# Fitting a two-helix minibinder to an Acb2/Tad1 hairpin domain

This site on an Acb2/Tad1 hairpin domain-containing protein poses a problem of mixed chemistry. Its helices present leucine, valine and phenylalanine side chains, interrupted by glycines and bordered by charged residues. A binder has to cover that uneven, oily surface while leaving nearby charges either paired or in water.

Target sequence: MSTHEGLPVAGYKPQSGEALAVVNGNKWLEELLLRRLDVLAADPAIDKRWLQIGRTAIEQGFMAVNRAVFQPGRAEIEADPAAVFTELGKLFGEVA

Starting minibinder, 64 residues: MSKPVKETIEFFKAVFDEFDSKISRVKSSEDLSEEDKERIVKALTSLKNKIEDAFDIFMEEISS

Computed backbone of the complex, before any changes:
């Protein structure tokens, strides 16, 4: 299987086996978090606007962490990725 | 408090423990340079803290 050739991890730094394990574990943890939010979304007592804000923050946070594994200089430009999990991350995306 | 909310609280406790386990694994890695360890630990810690902050706000909203 040649998925690592088609797996566009940002940056060009060679990946160590531990770096790949970190990223793969992060992807699994992100999926578990998103599935928990899906469970909450099915509950009529839960405010779905809050869930969507939280979902975006989680997706952006994991993207930033995985980039930090492979792009040290680029990841440090993200100075304040989520001062508040509200609409700020939604408005700016990358800066959130 | 609904049952899915109670289950979510327990789930986030497990998530925070998992972050700590991941951080410990990175710190003990033989494959990563010390510079790489510091960068990855900082990123994992930052994400954990953001999720903790969001979780705390969520808890305040459902309690208030």
């Amino acid at each position: 299987m040649s998925t690592h050739e088609g797996l566009p991890v940002a940056g060009y730094k060679p990946q160590s086996g531990e770096a790949l394990a970190v990223v793969n574990g992060n992807k699994w943890l992100e999926e578990l978090l998103l599935r928990r939010l899906d469970v909450l979304a099915a509950d009529p007592a839960i405010d779905k606007r809050w869930l969507q804000i939280g979902r975006t923050a989680i997706e952006q946070g994991f993207m930033a962490v995985n980039r930090a594994v492979f792009q040290p200089g680029r990841a440090e430009i993200e100075a304040d990725p989520a001062a508040v999990f509200t609409e700020l991350g939604k408005l700016f995306g990358e800066v959130a | 408090m609904s049952k899915p909310v109670k289950e979510t609280i327990e789930f986030f406790k497990a998530v925070f423990d998992e972050f700590d386990s991941k951080i410990s694994r990175v710190k003990s890695s033989e494959d990563l340079s010390e510079e790489d360890k510091e960068r990855i630990v900082k990123a994992l810690t930052s994400l954990k803290n953001k999720i903790e902050d969001a979780f705390d706000i969520f808890m305040e909203e459902i309690s208030s």

All structures and binding outcomes here are computed predictions, and none is measured.

In the starting model, the binder's first helix lays Thr8, Phe11, Phe12, Val15 and Phe19 along target Leu29, Leu32, Leu33 and Leu40. Binder Glu7 and Arg25 form salt bridges with target Arg36 and Glu18, respectively. The second helix crosses target Phe62, Val65 and Val69. Each step makes two mutations in the current lead, the best binder up to that point.

## Along the second helix

Step 1. When phenylalanine 58 to isoleucine and glutamate 61 to histidine enter the starting design, predicted binding improves greatly. Neither original residue, near the end of the second helix, holds a steady contact. Now binder Ile58 rests against target Leu51 and Gly54, and binder His61 against target Trp50. A compact aliphatic group and a ring plausibly suit this patch better, though their contributions cannot be separated. Both are carried forward as the current lead.

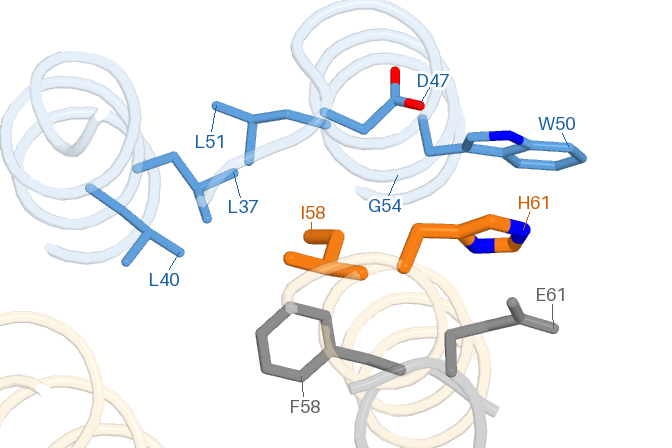
Phenylalanine 58 to isoleucine and glutamate 61 to histidine, with old side chains gray, new ones orange, and target residues including Trp50, Leu51 and Gly54 blue. Only one of the repeated predictions is pictured each time, with dashes for its possible hydrogen bonds; some don't hold up in repeat predictions, and the text doesn't count them.

Step 2. Isoleucine 40 to methionine with leucine 44 to tyrosine seems to hurt predicted binding. Both positions leave target Val22: the methionine lies against target Ala68 and Val69, the tyrosine against target Val65. The binder shifts, suggesting that the longer side chains do not fit the earlier arrangement. Neither is kept.

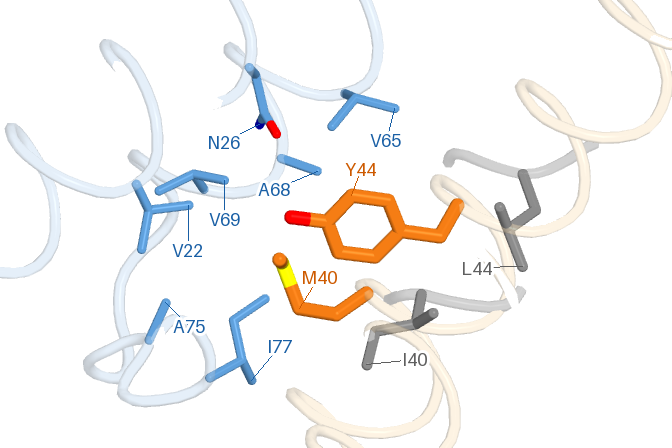
Isoleucine 40 to methionine and leucine 44 to tyrosine, with target Val22, Val65, Ala68 and Val69.

## Across both helices and the tail

Step 3. The variant with threonine 8 to glutamine and leucine 44 to threonine has much lower predicted affinity. Binder Thr8 hydrogen-bonds to target Arg36 and touches target Leu40, but glutamine keeps only the leucine contact. Threonine at 44 gives up target Val22 and just grazes target Val65. The binder moves, either loss could contribute, and the lead stands.

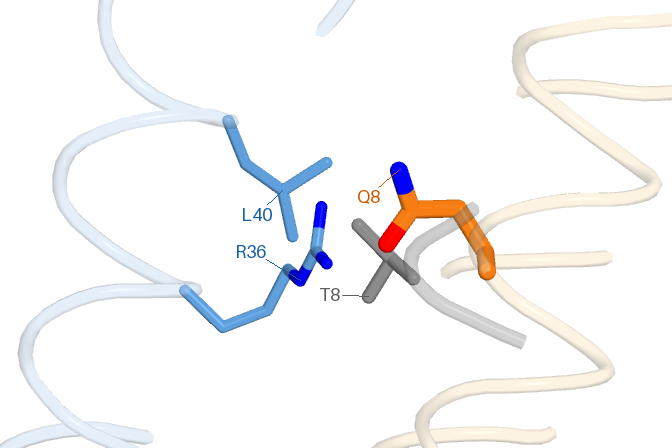
Threonine 8 to glutamine, with target Arg36 and Leu40.

Step 4. When alanine 43 to methionine and isoleucine 62 to tryptophan are introduced, modelled binding weakens. The methionine extends from target Val65 to Val69, and the tryptophan, in the tail, adds target Leu40 and Asp43 to Ala45 and Ile46. However, hydrogen bonds from binder Ser2 to target Asp43 and from binder Arg39 to target Val69 disappear. The added bulk may disturb other contacts, and the pair is dropped.

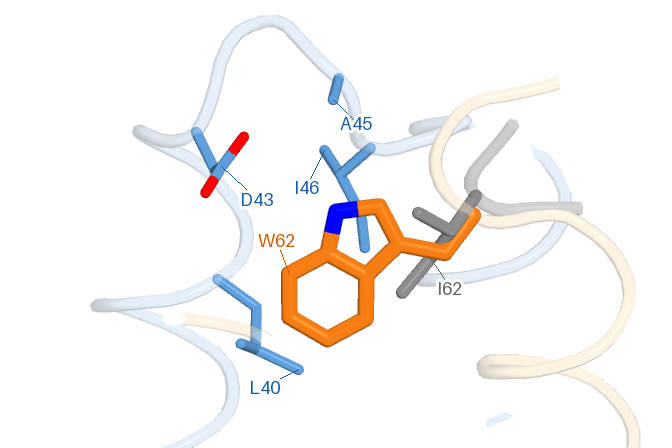
Isoleucine 62 to tryptophan, with target Leu40, Asp43, Ala45 and Ile46.

Step 5. Leucine 47 to lysine with isoleucine 51 to tryptophan seems to hurt predicted binding severely. In the lead, these central residues together cover target Leu33, Gly61, Phe62 and Val65. The variant cannot be placed reliably, so its contacts are unknown. Burying a charge and crowding in a large ring are both plausible causes. Neither is retained.

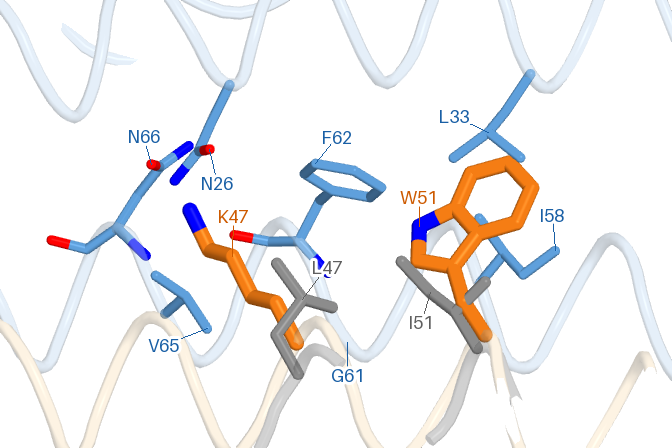
Leucine 47 to lysine and isoleucine 51 to tryptophan, laid onto the earlier pose, with target Leu33, Gly61, Phe62 and Val65.

Step 6. The variant with aspartate 36 to tyrosine and arginine 39 to tryptophan has lower computed affinity. Binder Arg39 hydrogen-bonds to the backbone of target Ala68 and Val69, whereas tryptophan only leans on that alanine. Position 36 trades a glancing contact with target Gln71 for one with target Glu78. The lost hydrogen bonds are the likelier cost, and the lead is unchanged.

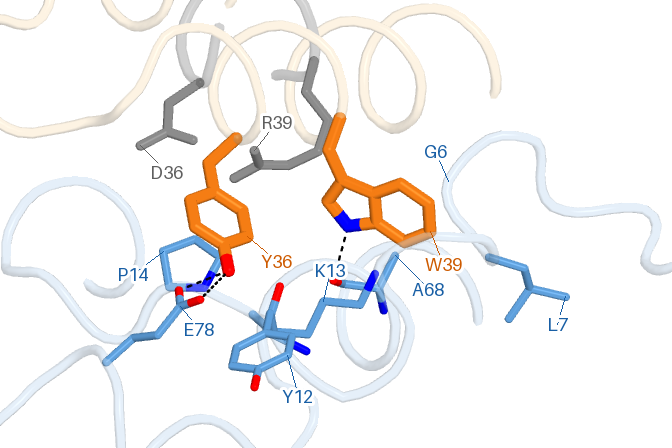
Aspartate 36 to tyrosine and arginine 39 to tryptophan, with target Tyr12, Lys13, Ala68 and Glu78.

Step 7. When glutamate 7 to arginine and phenylalanine 11 to leucine enter the first helix, predicted binding is essentially unchanged. The salt bridge to target Arg36 goes, and the leucine keeps target Leu33 and Arg36 but misses Leu32. New contacts, including binder Phe19 with target Phe62, may compensate. The current lead stays.

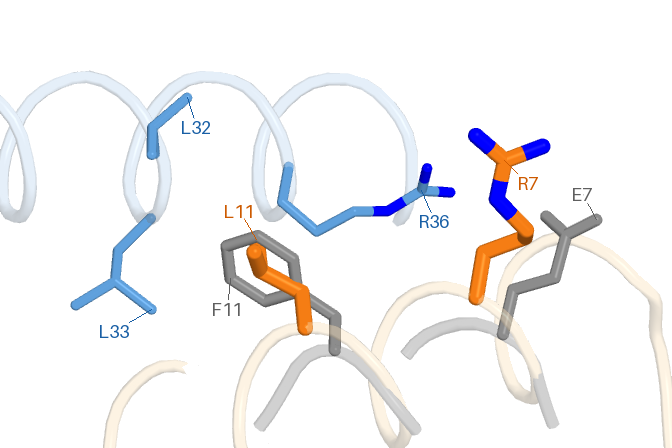
Glutamate 7 to arginine and phenylalanine 11 to leucine, with target Leu32, Leu33 and Arg36.

Step 8. Phenylalanine 12 to isoleucine with isoleucine 62 to asparagine seems to hurt modelled binding. Binder Phe12 spans target Leu33 and Leu37, while isoleucine only brushes the former. In the tail, asparagine keeps target Ile46 but loses Ala45. Thinner hydrophobic coverage may explain the decline, and both are discarded.

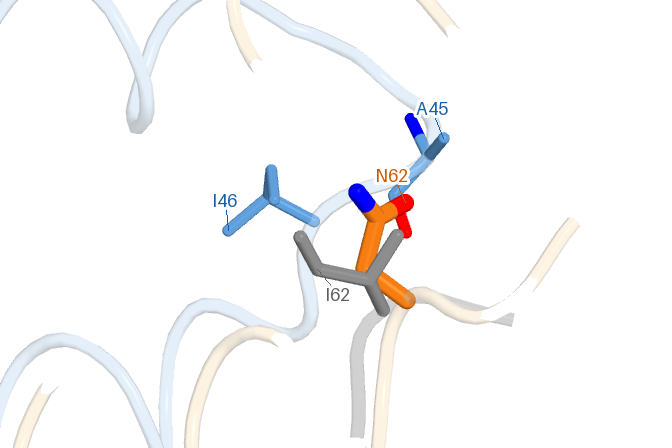
Isoleucine 62 to asparagine, with target Ala45 and Ile46.

## Loops, chain ends and adjoining helices

Step 9. The variant with aspartate 31 to glutamate and serine 63 to proline has reduced predicted affinity. In the loop between the helices, glutamate keeps contact with target Glu18 and gains a hydrogen bond to the target Gly17 backbone, but brings the two negative charges close. Proline firms up a faint contact with target Ala45. Repulsion may outweigh these gains, and the lead stands.

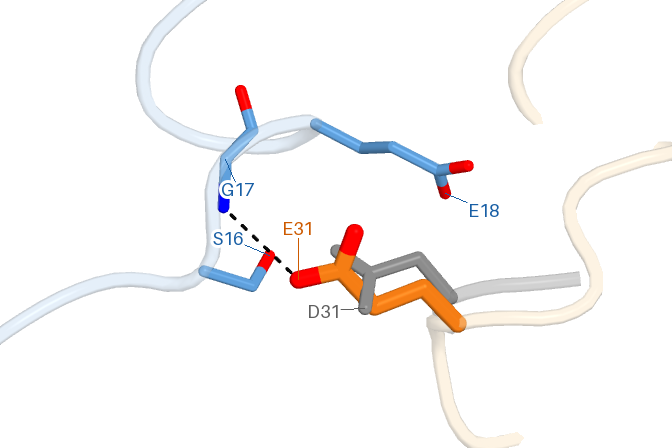
Aspartate 31 to glutamate, with target Ser16, Gly17 and Glu18.

Step 10. When isoleucine 51 to methionine and serine 63 to tryptophan are introduced, computed binding weakens. Methionine keeps target Phe62 but exchanges target Leu33 for Ile58. Tryptophan covers target Ala45 and Ile46, and the tail gains hydrogen bonds to target Asp47. Meanwhile, binder Phe12 loses target Leu37 and binder Ala54 loses target Gly54. Central packing may matter more than extra tail contacts. Neither mutation is kept.

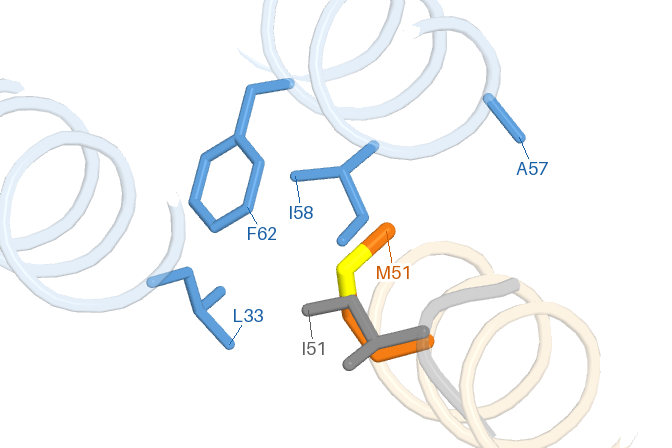
Isoleucine 51 to methionine, with target Leu33, Ile58 and Phe62.

Step 11. Proline 4 to aspartate with serine 64 to leucine seems neutral for predicted binding. Position 4 gives up a backbone hydrogen bond to target Arg36 and touches target Val39, near the like charge of target Asp43. Position 64 has no stable contact before or after. The chain ends appear fairly tolerant, but the lead is not replaced.

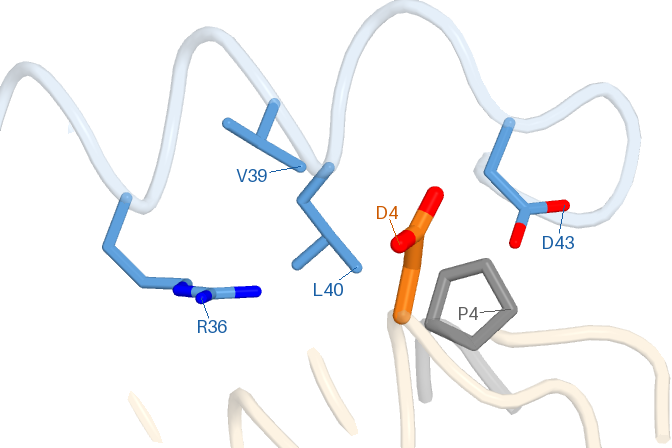
Proline 4 to aspartate, with target Arg36, Val39 and Asp43.

## The polar rim and neighbouring helical faces

Step 12. The variant with glutamate 7 to glutamine and arginine 25 to tyrosine has lower modelled affinity. Neutral glutamine loses the salt bridge to target Arg36, while tyrosine settles against target Glu18, which the arginine only skims in the lead. Step 7 loses the same bridge without a net cost, so the contacts do not clearly explain this result. The pair is dropped.

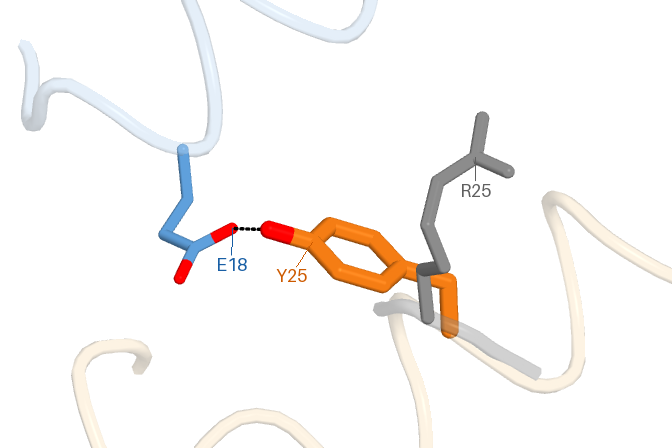
Arginine 25 to tyrosine, with target Glu18.

Step 13. When arginine 39 to leucine and histidine 61 to tyrosine enter the lead, predicted binding weakens sharply. Leucine's side chain cannot donate hydrogen bonds to target Ala68 and Val69, and it makes no lasting contact. Tyrosine stays against target Trp50, as histidine does. This points toward position 39 without isolating it, and neither is retained.

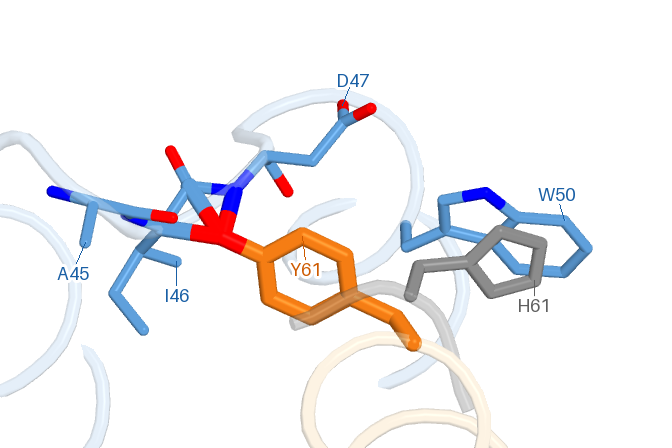
Histidine 61 to tyrosine, with the old binder laid onto the new pose, beside target Asp47 and Trp50.

Step 14. Glutamate 7 to glutamine with alanine 54 to leucine seems to hurt computed binding badly. Glutamine again loses target Arg36. Binder Ala54 sits against target Gly54 and Ile58, whereas leucine contacts target Gly54 and Leu37, and binder Phe12 loses that same Leu37. Alanine opposite glycine lets helices approach closely, so leucine may act as a wedge. The milder loss in step 12, which shares the glutamine, fits this reading. The lead stands.

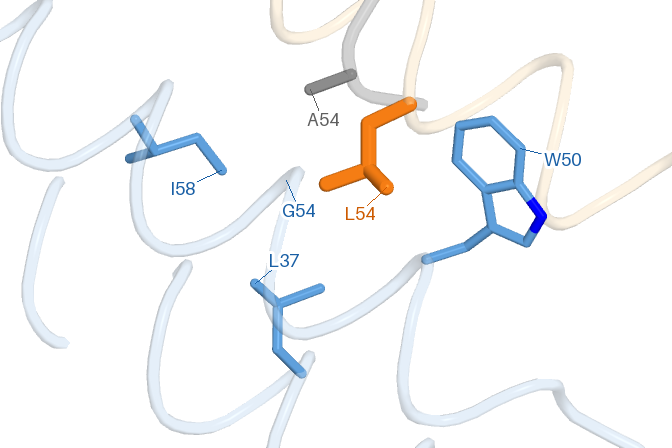
Alanine 54 to leucine, with target Leu37, Gly54 and Ile58.

Step 15. The variant with phenylalanine 19 to asparagine and leucine 44 to proline has much lower predicted affinity. Their respective contacts with target Leu29 and Val22 become marginal, and binder Arg39 loses its hydrogen bonds to the target backbone. Asparagine removes oily surface, and proline probably distorts the second helix. Both are discarded.

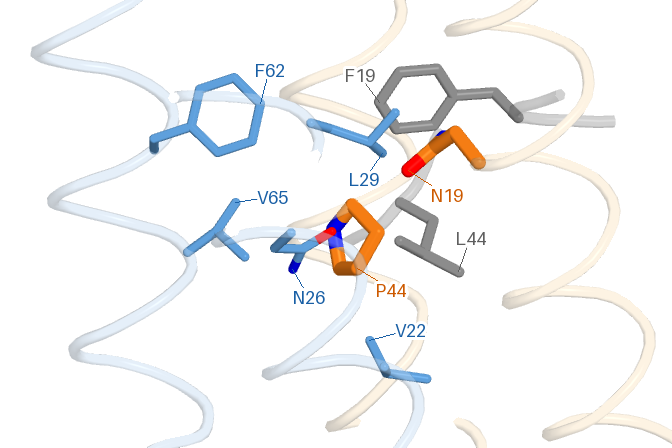
Phenylalanine 19 to asparagine and leucine 44 to proline, with target Val22, Asn26, Leu29 and Val65.

Step 16. When valine 26 to glycine and arginine 39 to tyrosine are introduced, modelled binding weakens. Glycine loses a light contact with target Val22 and may loosen the first helix. Tyrosine touches target Tyr12, Ala68 and Val69 and keeps the hydrogen bond to the valine's backbone, but not the alanine's. Either mutation could be responsible, and the lead is unchanged.

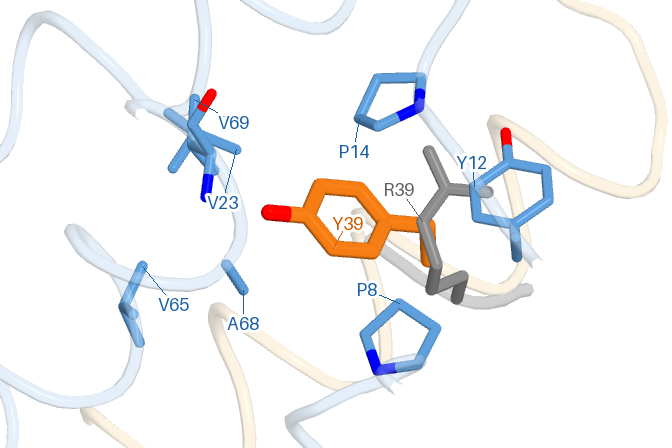
Arginine 39 to tyrosine, with the old binder laid onto the new pose, beside target Tyr12, Ala68 and Val69.

## Beside target Trp50 and Ala45

Step 17. Isoleucine 57 to alanine with isoleucine 62 to valine seems to help predicted binding. Alanine, late in the second helix, still touches target Trp50, and valine in the tail keeps target Ala45 while releasing Ile46. Binder Ile58 also loses target Gly54. Smaller side chains may let this end settle more comfortably, though the contacts alone do not explain the gain. Both are carried forward.

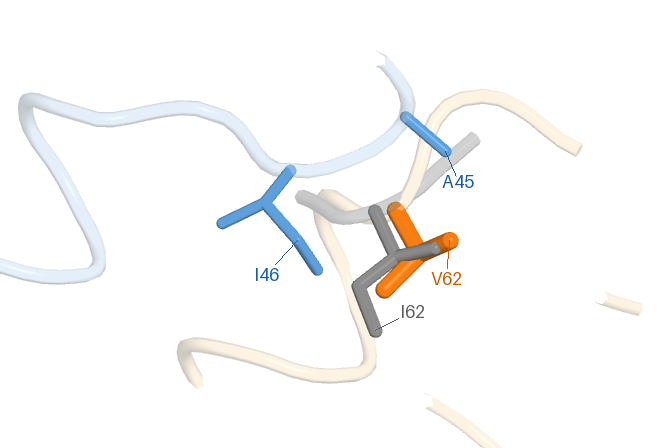
Isoleucine 62 to valine, with target Ala45 and Ile46.

## The whole interface

The best design combines the mutations of steps 1 and 17, giving binder Ala57, Ile58, His61 and Val62. It is predicted to bind far better than the start, with a confidently modelled interface.

Final sequence: MSKPVKETIEFFKAVFDEFDSKISRVKSSEDLSEEDKERIVKALTSLKNKIEDAFDAIMEHVSS

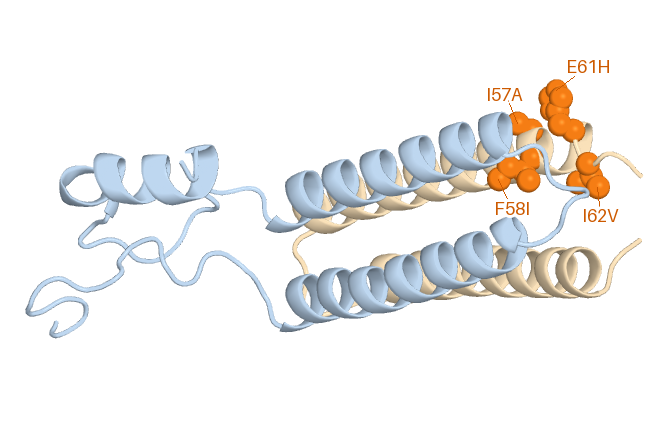
The final complex, with the target pale blue, the binder pale orange and side chains that differ from the start as orange spheres.

The predictions favor a closely fitted hydrophobic centre. Binder Phe11, Phe12, Val15 and Phe19 cover the target's leucine ridge, while binder Leu47 and Ile51 meet target Phe62. Binder position 54 appears to need a small residue opposite target Gly54, and every variant that replaces binder Leu44 fares worse.

At the rim, they favor binder Arg39 donating to the target backbone near Ala68, since variants with tryptophan, leucine or tyrosine there all lose ground. Binder Glu7 pairs with target Arg36, although that bridge is dispensable in one combination.

The predicted gains come around target Ala45, Trp50 and Leu51, with compact nonpolar residues at binder positions 57, 58 and 62. Binder His61 both touches and hydrogen-bonds to that tryptophan in the final model.

Because all mutations come in pairs, these single-position preferences remain inferences. Within that limit, the predictions favor avoiding charge or extra bulk in the centre, proline or glycine within the helices, a longer acid beside target Glu18, and large side chains that gain contacts at the expense of existing ones.